Client: The target is the carrier domain of the nonribosomal peptide synthetase easA from Emericella nidulans.

Target sequence: ALSTETERRLARVWVAALNTSKEFGANAHFFRVGGDSVTAMRLVALARTAQPPILLSVSDVFKHPVLSDMANTIANSE

Starting binder: SEEELRKELYENDFPPVFPILFREVVGADIDDEDSSPNGDIRTLIAYLNGKVVITVKLEDLELVSIEVKNLEDKEEIKEKIREKYEKGIKFLLQ

Predicted structure:
Amino acid sequence: ALSTETERRLARVWVAALNTSKEFGANAHFFRVGGDSVTAMRLVALARTAQPPILLSVSDVFKHPVLSDMANTIANSE
Amino acid sequence: SEEELRKELYENDFPPVFPILFREVVGADIDDEDSSPNGDIRTLIAYLNGKVVITVKLEDLELVSIEVKNLEDKEEIKEKIREKYEKGIKFLLQ
């Protein structure tokens, strides 16, 4: 289950980037649930358009592909 | 600024893209090597079982060359790399 607001916001961006109806839990792995290099770049771009913006780098997605880990990267940045 | 974004992408974000992209087009686990920017050309190399199979050269964010060897369907793989990269960079520079 998603335990933080950052995780919930990130899951919504994942849904948009992957163009899917799936629901993602905290242990979801971006590349195992259907993500690839192109959708990772799309994720970063879409995250920038969130309100407030989610500041992710492409490196963050590849280094931290698990949703909870990726969310921790965002929270530690802000 | 766009110039700062492009520099950040070139130096920090795009080296990680290529290992994933290479695995996608090869369909197998690969080892990879990335040279640091020096001058204006960056070289990204994919290895399968210790043999070079893909070499990509970038200048700025432009694909200068793609070489594929020791794999079947070389032209198809080149086109897939170009298409994936160009599509992805378009998202990031919007």

Consultant: Every structure and binding effect discussed here comes from prediction rather than measurement.

Client: Does p.Asp13Asn/p.Val17Leu/p.Leu21Ala make this a better binder?

Consultant: No, it is predicted to be far worse. All three edits sit in the binder's first helix. In the parent sequence, Asp13 hydrogen-bonds to the backbone of the target's Val58 and Ser59, Val17 rests against target Met41 and Phe62, and Leu21 grazes target Ser37. The mutant has no reliable modelled placement, so no single edit can be blamed.

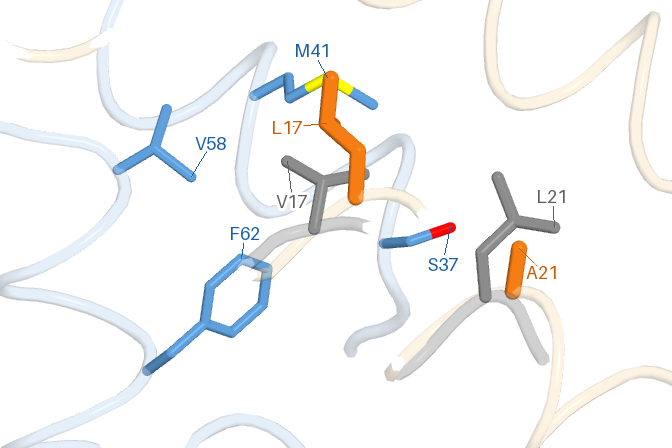
The p.Val17Leu/p.Leu21Ala edits, overlaid on the parent's pose near Ser37, Met41, Val58 and Phe62, with old side chains gray, new ones orange and target residues blue. Throughout, dashed lines are the polar contacts of just the one model drawn; the text follows the consensus of the predictions, so the two can differ.

Client: Would the p.Glu24Asp mutant bind better or worse than the parent sequence?

Consultant: Worse, the predictions say. Glu24, in the first helix, hydrogen-bonds to the side chain and backbone of the target's Ser37, close to the like charge of target Asp36. The shorter aspartate keeps those bonds but loses its packing against Ser37, while binder Val17 gains target Val58. Reduced reach may matter in this setting.

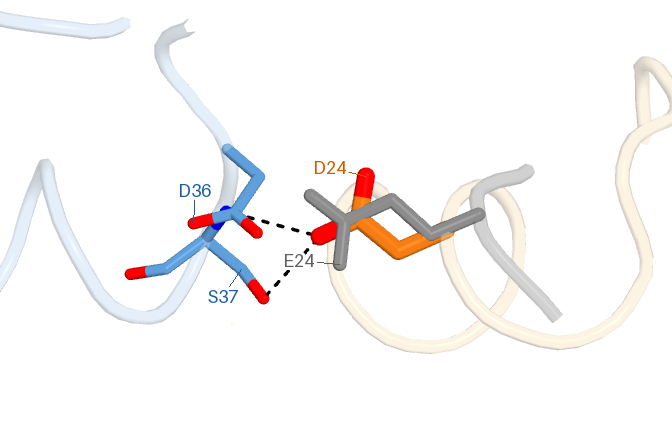
The p.Glu24Asp edit beside target Asp36 and Ser37.

Client: If the binder carried p.Ile20Leu/p.Leu21Ile/p.Val64Thr, would its binding get stronger?

Consultant: Yes, it is predicted to, and this becomes the parent sequence. In the first helix, Leu20 keeps isoleucine's contacts with the target's Ser37 and Phe62 and also reaches Phe31. Position 21 still only brushes Ser37, and position 64, on a strand, makes no lasting contact. Binder Val17 trades target Phe62 for Val58, which binder Leu92 releases. Leucine's fit against the aromatic rings is a plausible cause, though it isn't isolated.

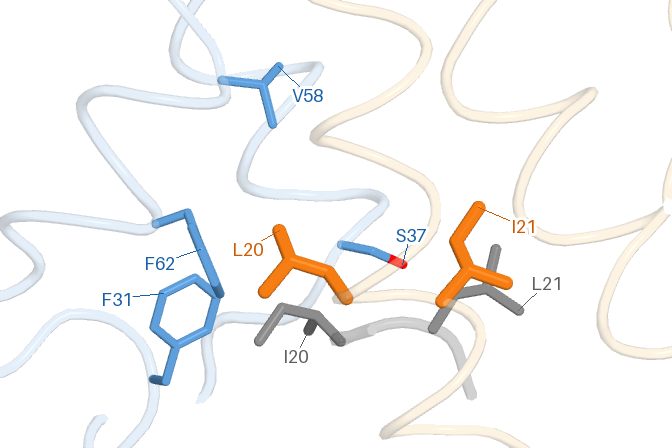
The p.Ile20Leu/p.Leu21Ile edits near target Phe31, Ser37, Val58 and Phe62.

Client: Can p.Arg23Met/p.Phe91Glu out-bind the parent sequence?

Consultant: No, its predicted binding falls short. Position 23, in the first helix, loses a faint touch with the target's Phe62. In the second helix, Glu91 lies against target Arg42 as phenylalanine does and adds a salt bridge. However, binder Asp13 loses its hydrogen bond to target Val58. An exposed charge pair may not repay the loss of a hydrophobic side chain, but either edit could be responsible.

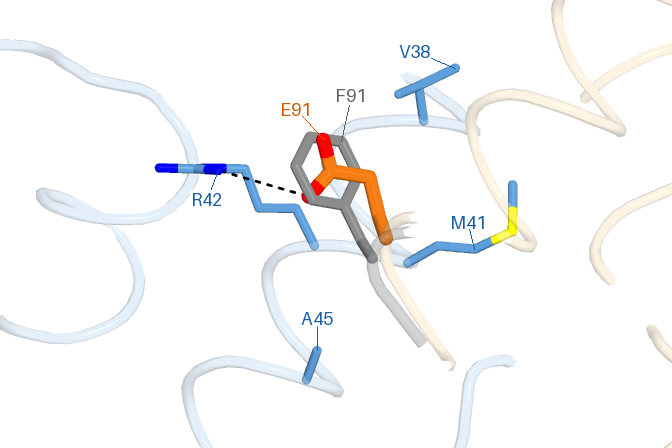
The p.Phe91Glu edit near target Val38, Met41, Arg42 and Ala45.

Client: And p.Leu5Ile/p.Glu24Arg/p.Phe91Asn: good idea or bad idea for binding?

Consultant: Bad idea; predicted binding drops sharply. In the parent sequence, Leu5 in the first helix skims the target's Arg48, Glu24 bonds to target Ser37, and Phe91 leans on target Arg42. Arginine might seem a natural partner for the target's Asp36, but it cannot accept hydrogen bonds as glutamate does. That is only one possible cause, since the mutant yields no dependable complex.

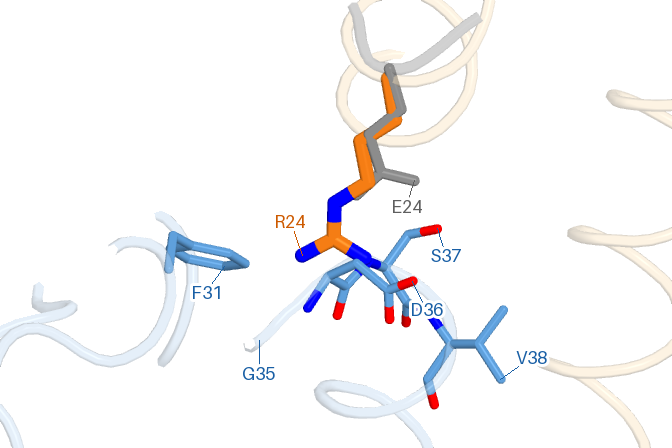
The p.Glu24Arg edit, overlaid on the parent's pose near target Phe31, Asp36, Ser37 and Val38.

Client: Does p.Val17Leu/p.Ile21His/p.Glu24Ser improve the binder?

Consultant: No, it is computed to be much worse, with no trustworthy placement. The edits enlarge Val17, which sits against the target's Met41 and Val58, put a polar ring at position 21, and remove the carboxylate that bonds to target Ser37. Both mutants containing Leu17 fare badly, but each carries other edits, so crowding there is only a suspicion.

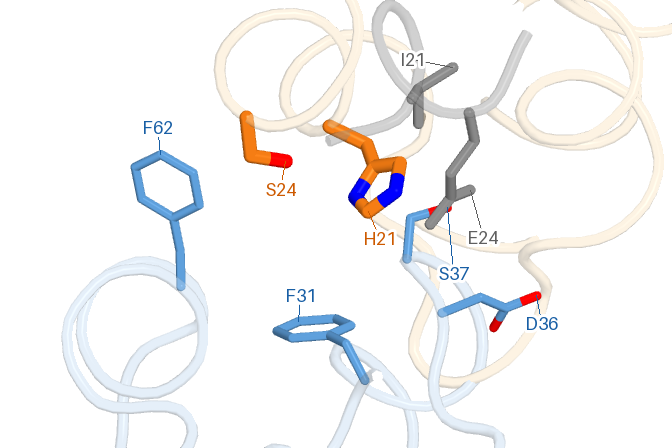
The p.Ile21His/p.Glu24Ser edits, overlaid on the parent's pose near target Phe31, Asp36, Ser37 and Phe62.

Client: Would p.Leu92Gly bind better or worse than the parent sequence?

Consultant: Worse, by prediction. Leu92, in the second helix, nestles against the target's Met41 and Val44, and its backbone hydrogen-bonds to target Arg48. Glycine loses all of that and just grazes Ala45. Binder Phe14 and Val17 pick up target Met41 and Ser37 respectively, apparently without compensating. This hydrophobic patch seems to need a side chain covering it.

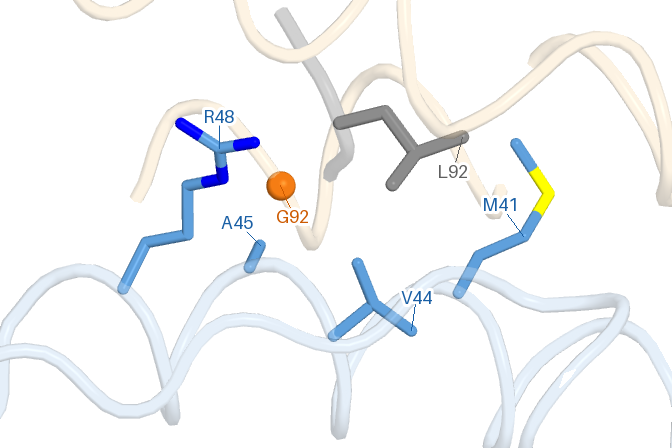
The p.Leu92Gly edit near target Met41, Val44, Ala45 and Arg48.

Client: With p.Leu9Trp/p.Val17Ile/p.Gly88Tyr, would binding get stronger?

Consultant: No, it is expected to weaken greatly. In the parent sequence, Leu9 in the first helix lightly touches the target's Arg48, Gly88 in the second lightly touches target Met41, and Val17 meets Met41 and Val58. All three grow, two into large aromatics, so overcrowding is a reasonable guess. There is no credible modelled complex to confirm it.

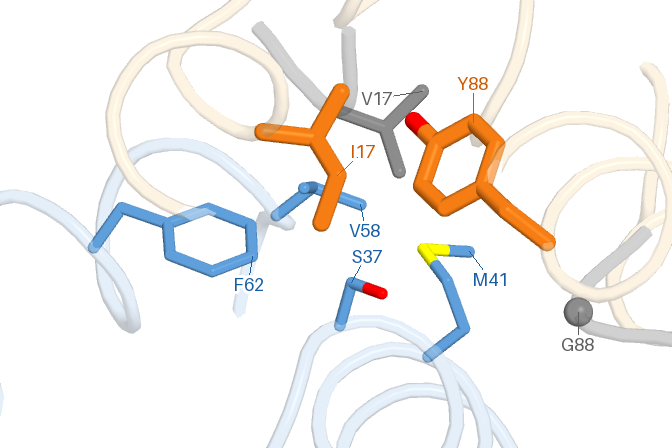
The p.Val17Ile/p.Gly88Tyr edits with target Ser37, Met41, Val58 and Phe62.

Client: Can p.Leu92Tyr out-bind the parent sequence?

Consultant: No, the prediction is a tie. Tyrosine preserves leucine's contacts with the target's Met41 and Val44 and the backbone bond to Arg48, and extends to Val58. Binder Leu9 also reaches target Met41. The site seems to have room for a ring without rewarding it, so Leu92 stays.

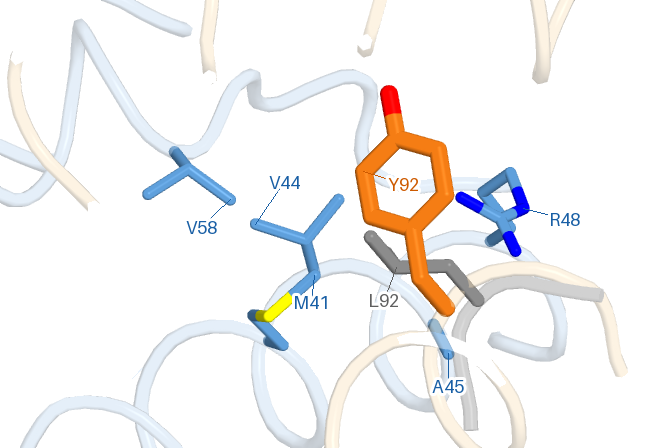
The p.Leu92Tyr edit near target Met41, Val44, Ala45, Arg48 and Val58.

Client: What about p.Glu24Asp in the current parent sequence: good idea or bad?

Consultant: Neither, really. Predicted binding holds steady. This time aspartate keeps both the hydrogen bonds and the packing with the target's Ser37, while binder Pro19 and Leu92 gain target Phe62 and Val58 respectively. The cost of shortening this side chain appears to depend on the surrounding sequence. The edit is not kept.

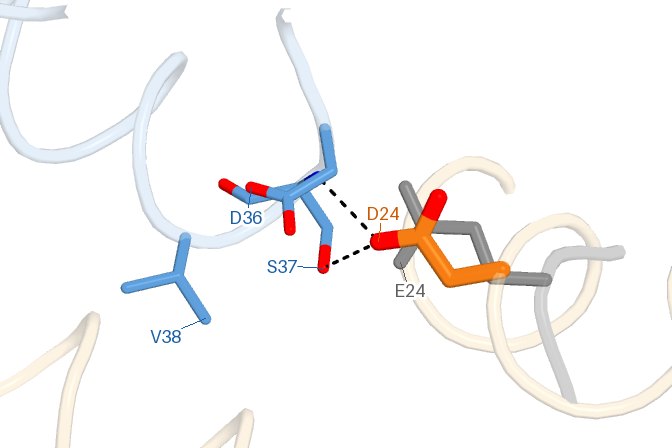
The p.Glu24Asp edit beside target Asp36, Ser37 and Val38.

Client: Does p.Glu24Asn make it a better binder?

Consultant: No, a far worse one in the predictions, with no convincing placement. Asparagine is about the size of aspartate and would remove the repulsion from the target's Asp36, yet only aspartate is tolerated. I infer that the charged carboxylate, a strong hydrogen-bond acceptor for target Ser37, is worth more than the nearby like charge costs.

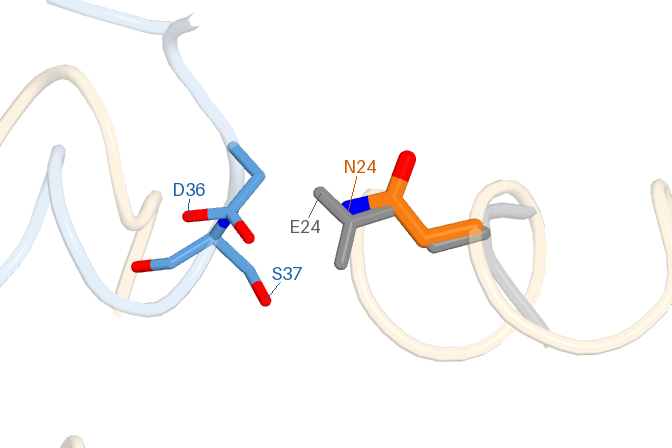
The p.Glu24Asn edit, overlaid on the parent's pose beside target Asp36 and Ser37.

Client: Would p.Phe91Met/p.Leu92Val bind better or worse than the parent sequence?

Consultant: Far worse, as modelled, and its position on the target is uncertain. Phe91 loses the ring that lies along the target's Arg42, and Leu92 shortens where it covers target Met41 and Val44. Valine also suits helices less well than leucine. Staying hydrophobic is apparently not enough, although the two effects can't be separated.

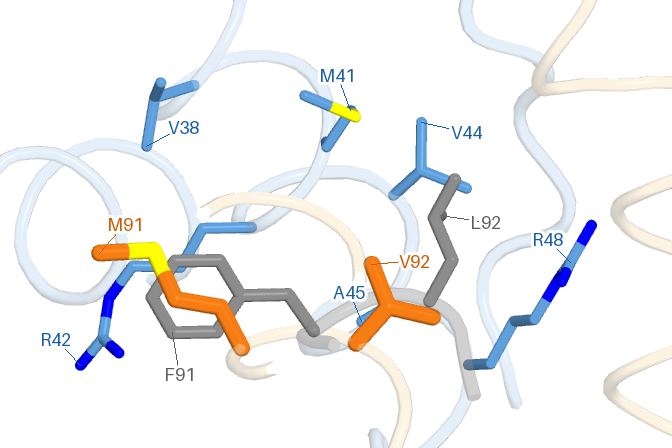
The p.Phe91Met/p.Leu92Val edits with target Val38, Met41, Arg42, Val44 and Arg48.

Client: If the binder carried p.Pro19Tyr, would binding get stronger?

Consultant: Yes, predicted binding strengthens, and this becomes the parent sequence. Pro19, in the first helix, has no persistent target contact, whereas tyrosine settles against the target's Phe62. Binder Asp13 also gains a hydrogen bond to the backbone of target Ser59. The aromatic pairing probably helps, and replacing proline may steady the helix too.

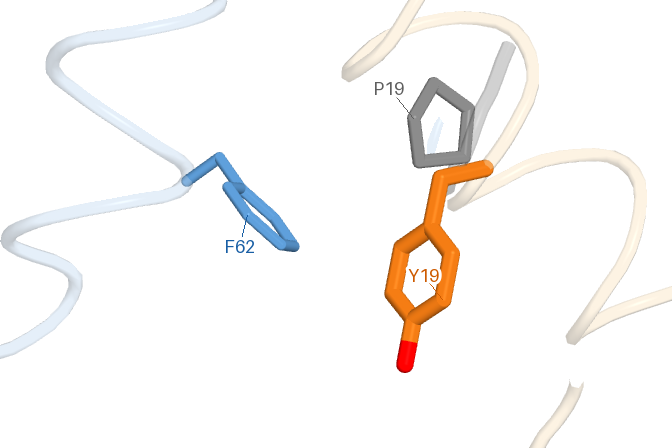
The p.Pro19Tyr edit beside target Phe62.

Client: Can p.Leu20Met out-bind the parent sequence?

Consultant: No, it is predicted to fall short. Methionine meets the same target residues as leucine: Phe31, Ser37 and Phe62. But binder Tyr19 loses Phe62 and binder Pro16 loses target Ser59. Binder Lys84 gains a salt bridge to target Asp36, and Leu92 reaches target Val58, seemingly without making up for it. The flexible chain may support its neighbours less well than leucine.

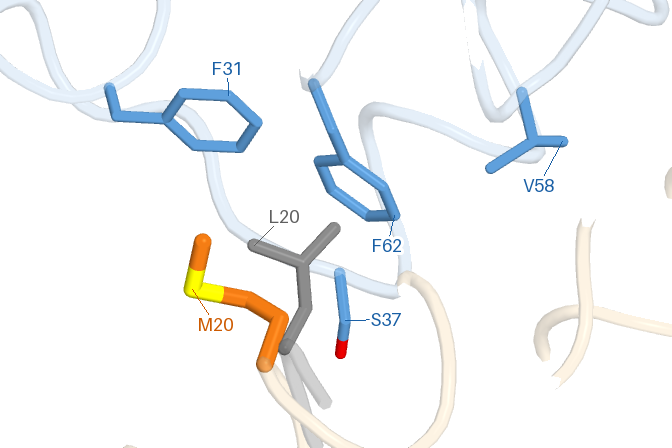
The p.Leu20Met edit near target Phe31, Ser37, Val58 and Phe62.

Client: And p.Asp13Glu/p.Glu24Asp: good idea or bad idea?

Consultant: Good idea; predicted affinity rises, and both edits enter the parent sequence. The longer Glu13 keeps the backbone bond to the target's Val58 and reaches Ser57, though the bond to Ser59 drops out in this model. Asp24 holds on to target Ser37 and no longer presses against Asp36. Binder Pro16 gains target Val58, and Ile21 now sits against target Ser37 and Met41. The helix may seat better overall, but neither edit is tested alone in this background.

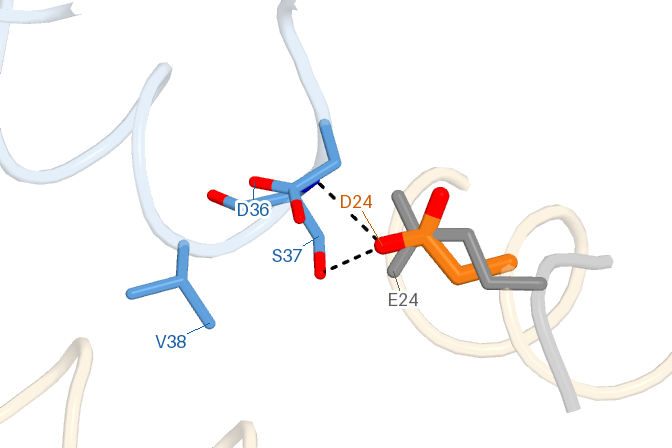
The p.Glu24Asp edit near target Asp36, Ser37 and Val38.

Client: Does p.Ile21Leu make this a better binder?

Consultant: No, a worse one by prediction. Ile21 touches the target's Ser37 and Met41, while leucine keeps only Ser37, and binder Pro16 loses target Val58. The two side chains are isomers, so isoleucine's branching near the backbone probably fits this spot better.

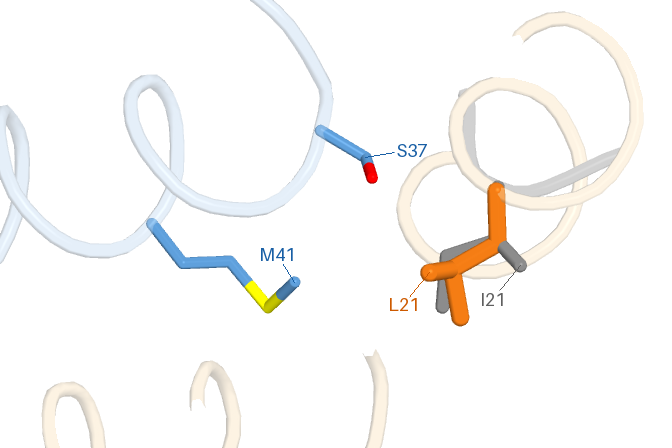
The p.Ile21Leu edit beside target Ser37 and Met41.

Client: Would p.Tyr10Lys bind better or worse than the parent sequence?

Consultant: Better, the predictions say, so it is carried forward. Neither tyrosine nor lysine at this first-helix position makes a steady target contact. The change appears elsewhere, as the backbone of the binder's terminal Gln94 hydrogen-bonds to target Arg48. The contacts don't explain how the edit brings that about.

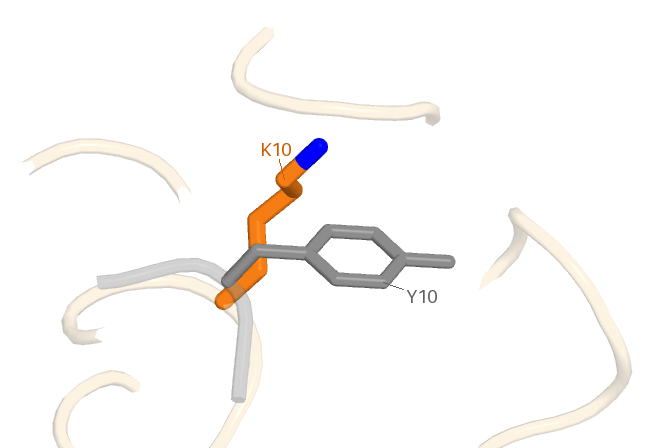
The p.Tyr10Lys edit, with no target residue close enough to be drawn.

Client: With p.Val17Ile/p.Ile30Val/p.Phe91Leu, would binding get stronger?

Consultant: No, it is predicted to stay about the same, so the parent sequence stands. Ile17 keeps valine's contacts with the target's Met41 and Val58, and position 30, in a loop, makes no steady contact. Leu91 retains target Arg42 but loses Val38. Binder Pro16 gains target Phe62, while Ile21 loses Met41 and Leu92 loses Val58. Ile17 is tolerated here, which casts suspicion on Trp9 or Tyr88 in the earlier mutant containing it.

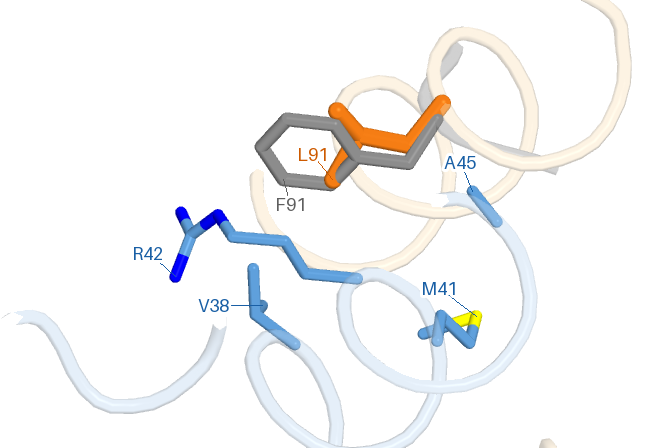
The p.Phe91Leu edit near target Val38, Met41, Arg42 and Ala45.

Client: Which design comes out best overall?

Consultant: The one carrying p.Tyr10Lys/p.Asp13Glu/p.Pro19Tyr/p.Ile20Leu/p.Leu21Ile/p.Glu24Asp/p.Val64Thr. It is predicted to bind far better than the starting design, with a confidently modelled interface.

Final binder: SEEELRKELKENEFPPVFYLIFRDVVGADIDDEDSSPNGDIRTLIAYLNGKVVITVKLEDLELTSIEVKNLEDKEEIKEKIREKYEKGIKFLLQ

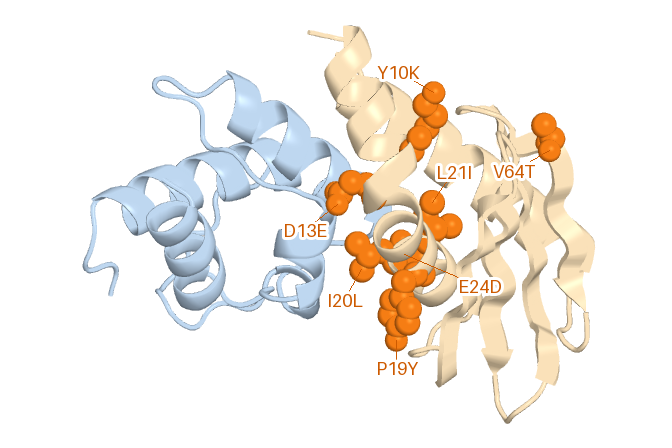
The final complex, with the target pale blue, the binder pale orange and side chains that differ from the start as orange spheres.

Client: So what does this target want from a binder?

Consultant: The predictions favor two helices presenting a hydrophobic face, with acidic hydrogen-bond acceptors at its edges. On the binder's first helix, position 24 needs a carboxylate for target Ser37, despite the neighbouring Asp36. Glu13 bonds to the target backbone at Val58 and, in the final model, Ser59. Between them, the favored residues are valine or isoleucine at 17 for target Met41 and Val58, tyrosine at 19 for Phe62, leucine at 20 for Phe31 and Phe62, and isoleucine at 21 for Ser37 and Met41.

On the second helix, they favor a substantial hydrophobic side chain such as phenylalanine at 91, against target Val38 and Arg42, and leucine or tyrosine at 92, over Met41 and Val44. Binder Lys84 and Lys87 flank target Val38, while the backbones of Leu92 and Gln94 engage target Arg48. Lys10 is also favored, without a direct contact.

The predictions argue against asparagine at 24, glycine at 92, methionine at 20 and leucine at 21. Leucine at 17, large aromatics at 9 and 88, and polar residues at 91 are suspect too, although they appear only alongside other edits.